# A minibinder for Mesorhabditis diphosphoinositol-polyphosphate diphosphatase

The starting design is an 83-residue minibinder that rests two helices and a long loop against its target, diphosphoinositol-polyphosphate diphosphatase from Mesorhabditis. All structures and binding outcomes here are computed, not measured.

Target sequence: MDESLIASTSSLSSSSSSTISSTICGGKPLWKQSKHNGERLLDRDGYRQRAAALCLRRGQKSIEVLLINGGTEGEWVVPGGGVERAESPLDAAVRELEEEAGVRGDVLGTIGVFEEGHRKRRSSLVVLSPKEELKVWEEGALGRQRRWMSMDEAILLVKDSHKPILQAIPYN

Starting design: MSKISLKAIFEKIGNDEKLKDIFFDFLEENVEYNRKLKEKYEKEGKKPSESDFPLLDYDPDELPEERRELFLKLKEKLEKESQ

The two are predicted to dock like this:
């Protein structure tokens, strides 16, 4: 086990050095610890409804996509989360993009649904364009980072389970 | 016919500035269509679903006529410019 991680919350979180460690507590980032406040929406077959926010922009060299760091060091993930009561998957993607990545986006459309059968999760793949990039945002204040990447770089660096999201649904 | 996939479009565009222009022009048109549709749903008190706002990876024959024309226009322009 790598000893470079900050020890449990009971040992050092009261010191000024905890400012750096406040984003990671017990091996889990702070932004993950308070994530599930909303009521879950389930499909009729019991799958949890989620939305993935594929925010695209025109880069100087290539089309770019916005990723955020995940729960493990060096891990990048597509923004997204559970659809809440009284919102659509489109609204959830917009909300999650702002909360997690600090970007207010316009919906460009959807490109399909990504199912994780073994986890009973169904994610709507929502494509957005950035309207405004906030300097301070909810999860950024907890230490979460965002990064614009070329699609080639993003596919390389994104968490393995998210690679199909970036590779799009194959056409027939 | 085959769907137009986002992955296939990105592979076709690569670093070509003309193809990027074509793609982003399509995105602008699709955003405007989506904005109008969202306004209609808000007036009617309807909750939008993901299937109401397709970008790509849908059968063009299953789309409303105006949106189908946008998708087919994108496909035609990309094919013409990527020879």
């Amino acid at each position: 086990m790598d000893e470079s991680l900050i020890a449990s919350t009971s040992s050092l979180s009261s010191s000024s050095s905890s400012t750096i460690s406040s984003t990671i507590c017990g091996g889990k980032p702070l932004w993950k610890q308070s994530k599930h406040n909303g009521e879950r929406l389930l499909d009729r077959d019991g799958y949890r409804q989620r939305a993935a926010a594929l925010c695209l922009r025109r880069g100087q060299k290539s089309i770019e996509v916005l990723l955020i760091n995940g729960g493990t060091e060096g891990e990048w993930v597509v923004p997204g989360g559970g659809v809440e009561r009284a919102e659509s998957p489109l609204d959830a993607a917009v909300r999650e993009l702002e909360e997690e990545a600090g970007v207010r986006g316009d919906v460009l459309g959807t490109i399909g649904v990504f199912e994780e059968g073994h986890r009973k999760r169904r994610s709507s793949l929502v494509v957005l364009s950035p309207k405004e990039e906030l300097k301070v945002w909810e999860e950024g204040a907890l230490g979460r980072q965002r990064r614009w990447m070329s699609m080639d770089e993003a596919i390389l660096l994104v968490k393995d389970s998210h690679k199909p999201i970036l590779q799009a649904i194959p056409y027939n | 016919m085959s769907k137009i996939s986002l992955k296939a479009i990105f592979e076709k565009i690569g670093n070509d500035e003309k193809l990027k222009d074509i793609f982003f022009d399509f995105l602008e048109e699709n955003v405007e269509y989506n904005r109008k549709l969202k306004e209609k749903y808000e007036k009617e008190g309807k909750k939008p679903s993901e299937s109401d706002f397709p970008l790509l990876d849908y059968d063009p024959d299953e789309l409303p006529e105006e949106r189908r024309e946008l998708f087919l226009k994108l496909k035609e322009k990309l094919e013409k410019e990527s020879q």

The binder's Phe10 and Ile13 in helix 1, with Phe23 and Phe24 in helix 2, gather around target Ile63. Its Glu17 and Asp21 form salt bridges with target Arg58, while loop residues Phe53 and Leu55 pair their backbones with target Thr110. Below, residues belong to the binder unless marked as the target's.

## The helices and the long loop

Q: What does Asn15Gln/Asp21Ala do to the starting design?

A: It is predicted to impair binding. Asn15, in the short loop after helix 1, normally touches target Lys61, and Asp21 pairs with target Arg58. Alanine cannot form that salt bridge, a plausible cost, but the mutant has no reliable placement to inspect.

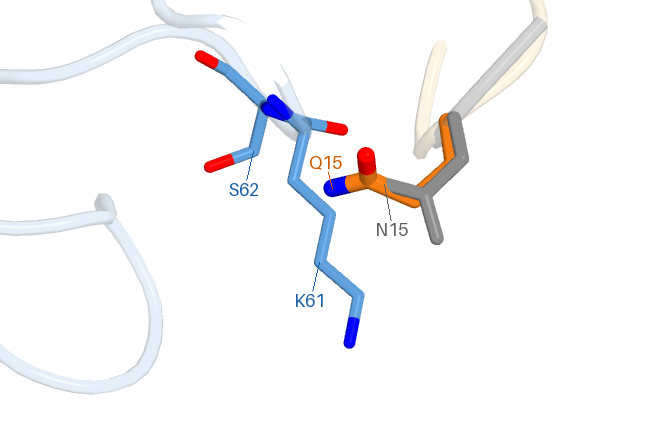
Asn15Gln overlaid on the parent's pose near target Lys61 and Ser62, with the old side chain gray, the new one orange and the target blue. Only one of the repeated predictions is pictured each time, with dashes for its possible hydrogen bonds; the discussion ignores those that don't recur across predictions.

Q: How does Leu55Phe/Asp57Arg fare in the long loop?

A: The modelled interaction gets stronger, and this becomes the parent sequence. Phe55 keeps leucine's backbone bond and its packing against target Leu108, Gly109, Ile111 and Val127, and also leans on target Thr110. Asp57 touched only target Ile111; Arg57 additionally reaches target Ala168, Ile169 and Pro170, hydrogen bonding to the alanine's backbone. Either larger side chain could help by covering more surface.

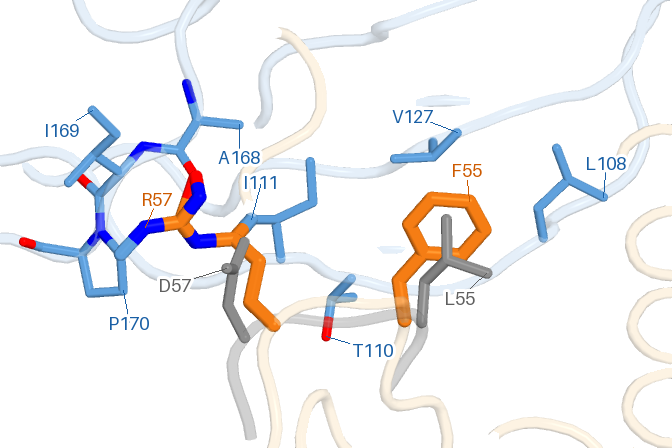
Leu55Phe/Asp57Arg beside target Leu108, Thr110, Ile111 and Ala168 to Pro170.

Q: What follows from Glu17Gln/Phe24Leu/Arg57Trp?

A: A large predicted loss, with no dependable bound structure. The mutations remove the charge that pairs with target Arg58, the ring lying against target Arg57, Arg58 and Ile63, and the arginine that bonds to target Ala168. Their effects cannot be separated.

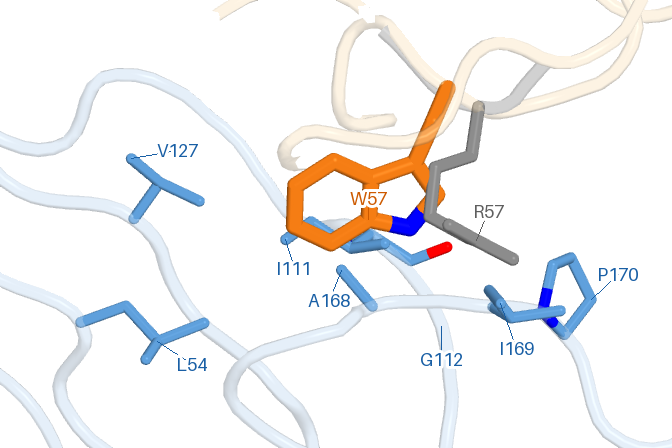
Arg57Trp overlaid on the parent's pose near target Ile111 and Ala168 to Pro170.

Q: How does helix 2 respond to Lys20Gln/Phe23Leu/Lys38Gly?

A: The mutant is far less likely to bind, by the model. In the parent sequence, Lys20 bonds to the backbone of target Gly59 and Gln60, Phe23 covers target Ile63, and Lys38 has no lasting contact. The mutant's placement is uncertain, so poorer packing or a helix loosened by glycine remain guesses.

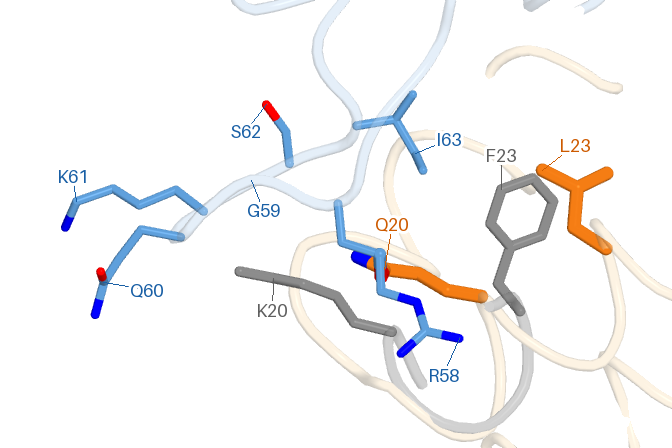
Lys20Gln/Phe23Leu beside target Arg58 to Ile63.

## Around target Lys61 and Ile63

Q: What does Asn15Gln do alone?

A: It is expected to reduce affinity. Asn15 rests on target Lys61, whereas glutamine, the same amide on a longer arm, finds no steady partner. Arg57 also loses target Ile169, though Glu50 gains packing on target Thr110. The shorter amide may suit this loop better.

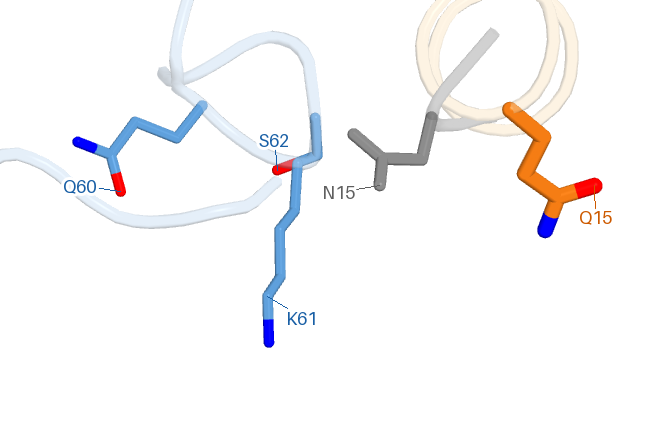
Asn15Gln near target Gln60, Lys61 and Ser62.

Q: What is the effect of Phe10Leu in helix 1?

A: It is predicted to improve binding and is carried forward. Leucine keeps target Ile63 and Met151 but gives up target Leu56. The binder's own Leu56 and Arg57 gain hydrogen bonds to the backbone of target Thr110, while some contacts with target Leu108 and Ile169 lapse. A smaller hydrophobic side chain may let the binder settle differently.

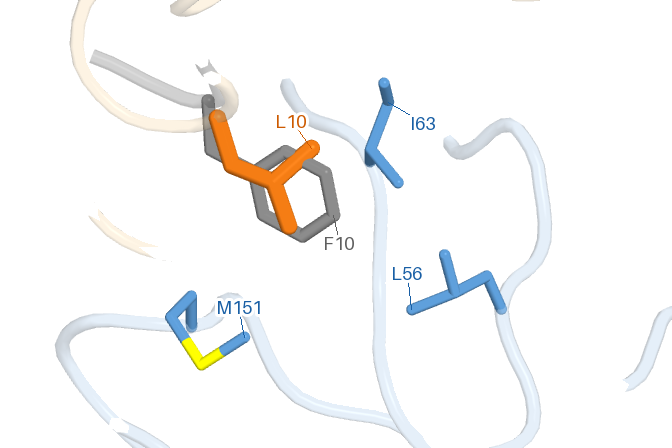
Phe10Leu among target Leu56, Ile63 and Met151.

Q: What happens with Glu17Arg, early in helix 2?

A: The modelled interaction gets much weaker. Glu17 holds target Arg58 through a salt bridge and a backbone hydrogen bond; Arg17 makes no lasting contact. Repulsion between the two positive charges is a likely cause, and a new salt bridge from Lys38 to target Asp91 does not compensate.

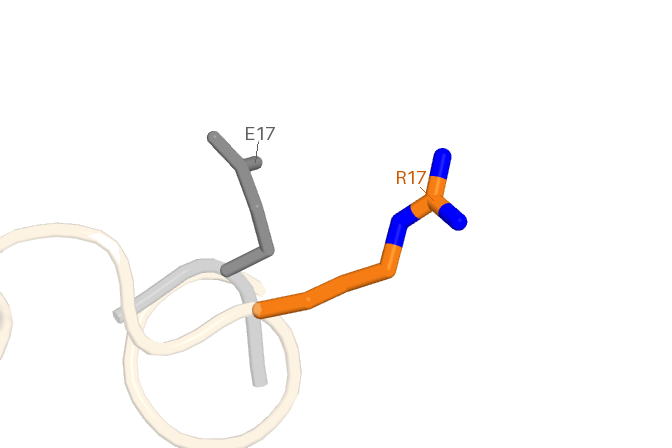
Glu17Arg with the parent overlaid on the new pose and no target residue close enough to draw.

## Along target Thr110 and Arg58

Q: How does Asp21Asn/Phe53His/Phe55Thr compare with the parent sequence?

A: It is expected to reduce affinity sharply, and no trustworthy pose emerges. Asn21 lacks the charge that pairs with target Arg58. Phe53 normally covers target Leu90, and Phe55 covers target Leu108 and Val127, so more polar replacements probably suit these nonpolar surfaces poorly.

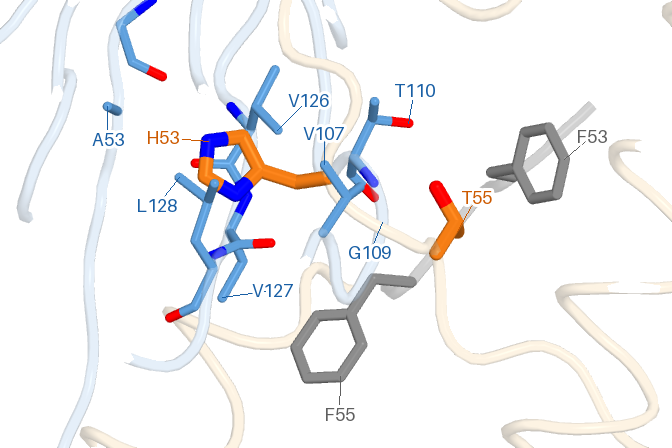
Phe53His/Phe55Thr overlaid on the parent's pose near target Gly109, Thr110 and Val127.

Q: What comes of Lys20Leu/Glu50Leu?

A: A large predicted loss. Leu20 trades lysine's hydrogen bonds for extra packing on target Lys61 and Ile63. In the long loop, Leu50 keeps target Pro89 and Thr110 and adds target Leu90, but merely touches target Ser124, to which glutamate hydrogen bonds. The added packing apparently does not repay the lost polar contacts.

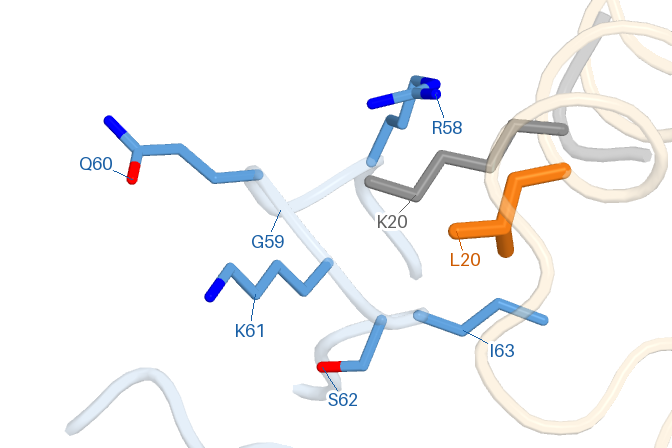
Lys20Leu alongside target Arg58 to Ile63.

Q: How does Lys7Glu/Glu50Tyr/Ser82Asn fare?

A: It is predicted to impair binding severely. In the parent sequence, Lys7 touches target Ile155 and Gln167, Glu50 bonds to target Ser124, and Ser82 in helix 3 has no regular partner. Tyrosine may fit glutamate's site poorly, but without a credible pose the cause stays open.

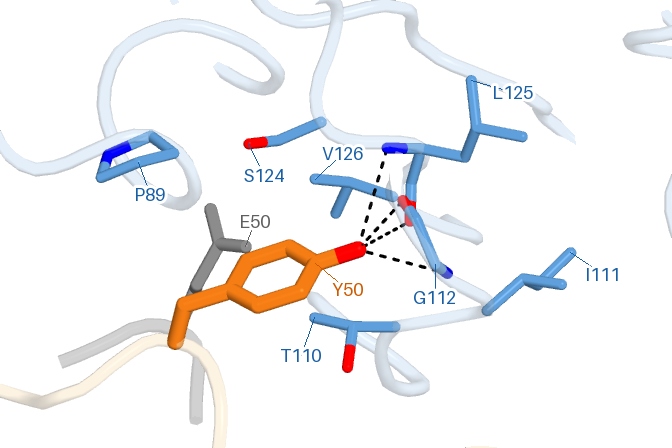
Glu50Tyr near target Pro89, Thr110 and Ser124.

Q: What does Asn15Asp/Phe55Ser do?

A: The model finds binding much less likely and cannot place the mutant reliably. Aspartate puts a charge where Asn15 met target Lys61, and serine removes the ring spanning target Leu108 to Thr110 and Val127. Either mutation could contribute.

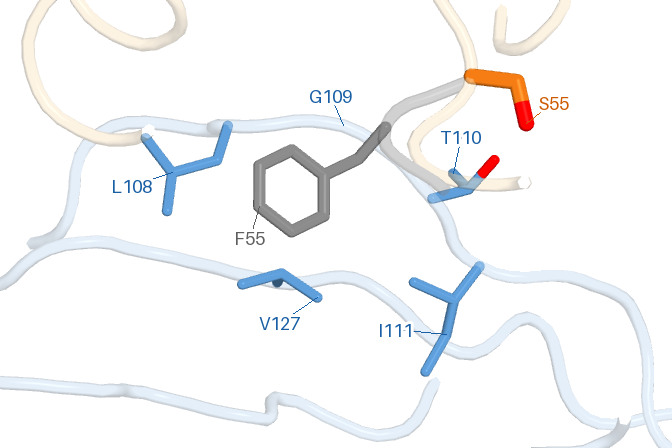
Phe55Ser facing target Leu108 to Ile111 and Val127.

Q: What is the effect of Lys20Met?

A: It is expected to enhance affinity and joins the parent sequence. Methionine gives up the hydrogen bonds to target Gly59 and Gln60, keeps target Arg58 and Ser62, and reaches target Ile63. Asn30 also regains its bond to target Leu108. A flexible, uncharged chain probably suits a site between a positive charge and a hydrophobic patch. Leucine packed similarly, hinting that Glu50Leu burdened that earlier mutant.

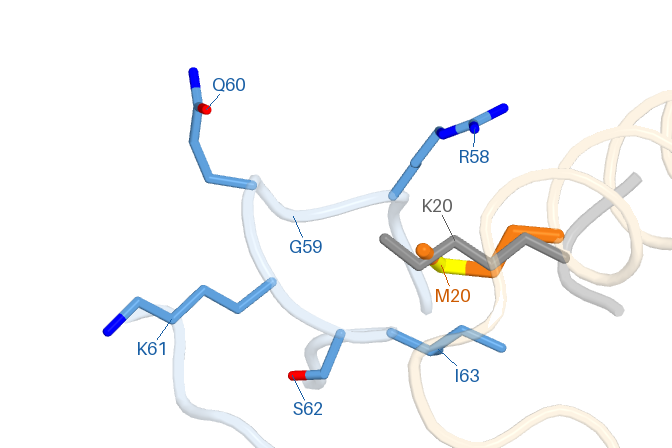
Lys20Met beside target Arg58, Ser62 and Ile63.

Q: What does Asn15Asp do on its own?

A: The modelled interaction gets far weaker. Asn15 now only grazes target Lys61 and Ser62, and Asp15 grazes just the lysine, forming no salt bridge. Asn30 loses its packing on target Leu108, but such small shifts do not explain so large an effect.

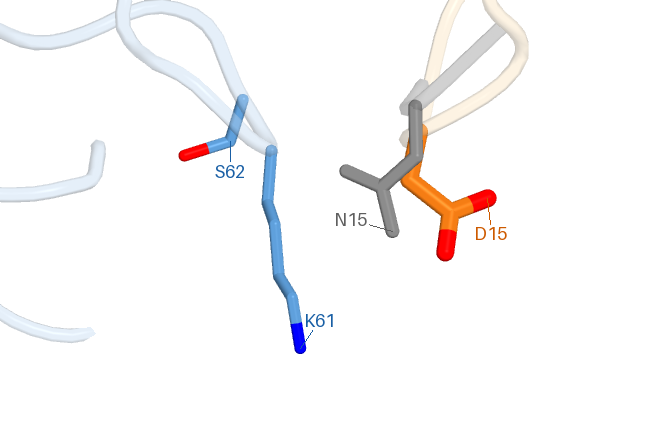
Asn15Asp next to target Lys61 and Ser62.

Q: How does the long loop respond to Glu50Ala?

A: The mutation is predicted to impair binding greatly. Alanine still contacts target Thr110 but loses target Pro89 and the hydrogen bond to target Ser124, and Met20 slips off target Ile63. This single mutation suggests that glutamate's reach and polar tip matter, consistent with the leucine and tyrosine mutants.

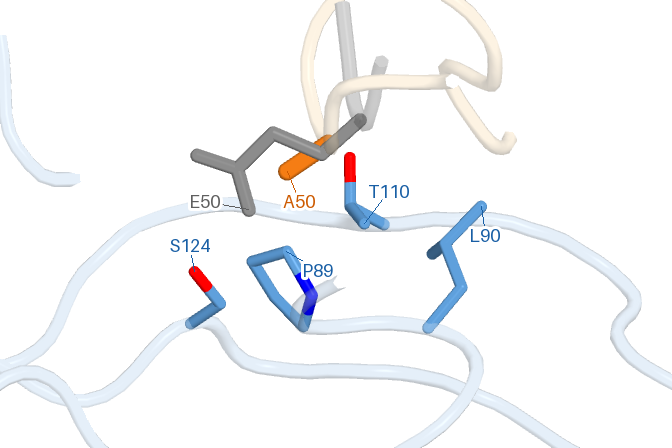
Glu50Ala among target Pro89, Leu90, Thr110 and Ser124.

## The helical face

Q: What follows from Leu27Val/Tyr41Leu/Glu81Ala?

A: A predicted gain, and all three mutations are kept. In helix 2, Val27 touches target Leu108 as leucine did, while positions 41 and 81 have no lasting target contact before or after. Arg57 gains a bond to the backbone of target Thr110, and Leu10 leaves target Ile63. These contacts offer no clear explanation, and no single mutation can take the credit.

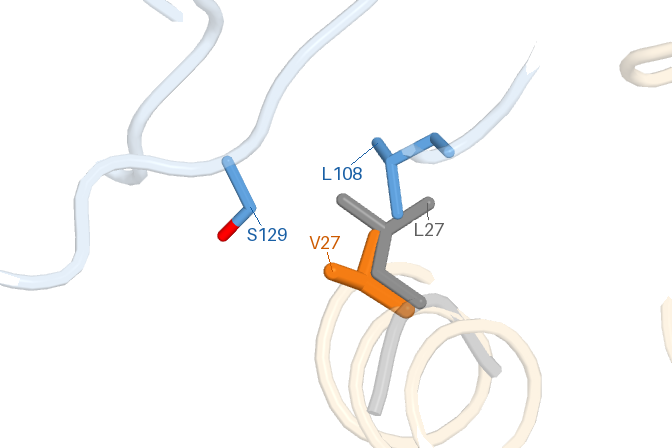
Leu27Val beside target Leu108 and Ser129.

Q: How does Leu10Val/Glu17Trp/Met20Ser fare?

A: It is expected to reduce affinity greatly. Position 10 moves from target Ile169 to target Ile63 and Met151. Trp17 only brushes target Arg58 and Gln60, losing Glu17's backbone bond. Ser20 hydrogen bonds to target Arg58 but lacks methionine's packing. A looser hold on this region is plausible, though the three effects are entangled.

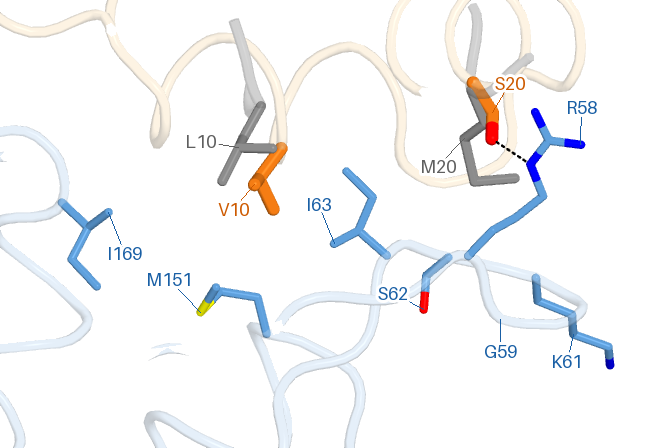
Leu10Val/Met20Ser near target Arg58, Ile63, Met151 and Ile169.

## The whole interface

The best design carries Phe10Leu/Lys20Met/Leu27Val/Tyr41Leu/Leu55Phe/Asp57Arg/Glu81Ala and is predicted to bind far better than the start, with a confidently modelled interface.

Final design: MSKISLKAILEKIGNDEKLMDIFFDFVEENVEYNRKLKEKLEKEGKKPSESDFPFLRYDPDELPEERRELFLKLKEKLEKASQ

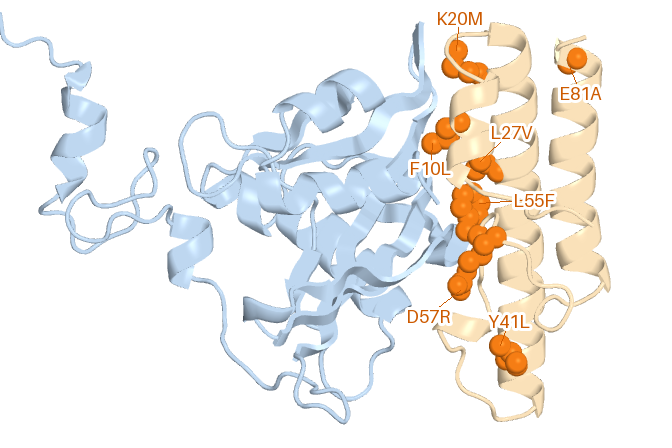
The final complex, with the target pale blue, the binder pale orange and side chains that differ from the start as orange spheres.

Around target Arg58 and Ile63, the predictions favor acidic residues at 17 and 21, methionine at 20 and phenylalanines at 23 and 24, with leucine at 10 and asparagine at 15. Along the target strand bearing Thr110, they favor phenylalanines at 53 and 55 that combine packing with backbone pairing, arginine at 57, and glutamate at 50 reaching target Ser124. Support for positions 21, 23, 24, 53, 55 and 57 comes only from contacts and combined mutations.

The predictions argue against arginine at 17, glutamine or aspartate at 15, replacements for Glu50 that give up its hydrogen bond and, less certainly, small polar side chains at 20 or 55.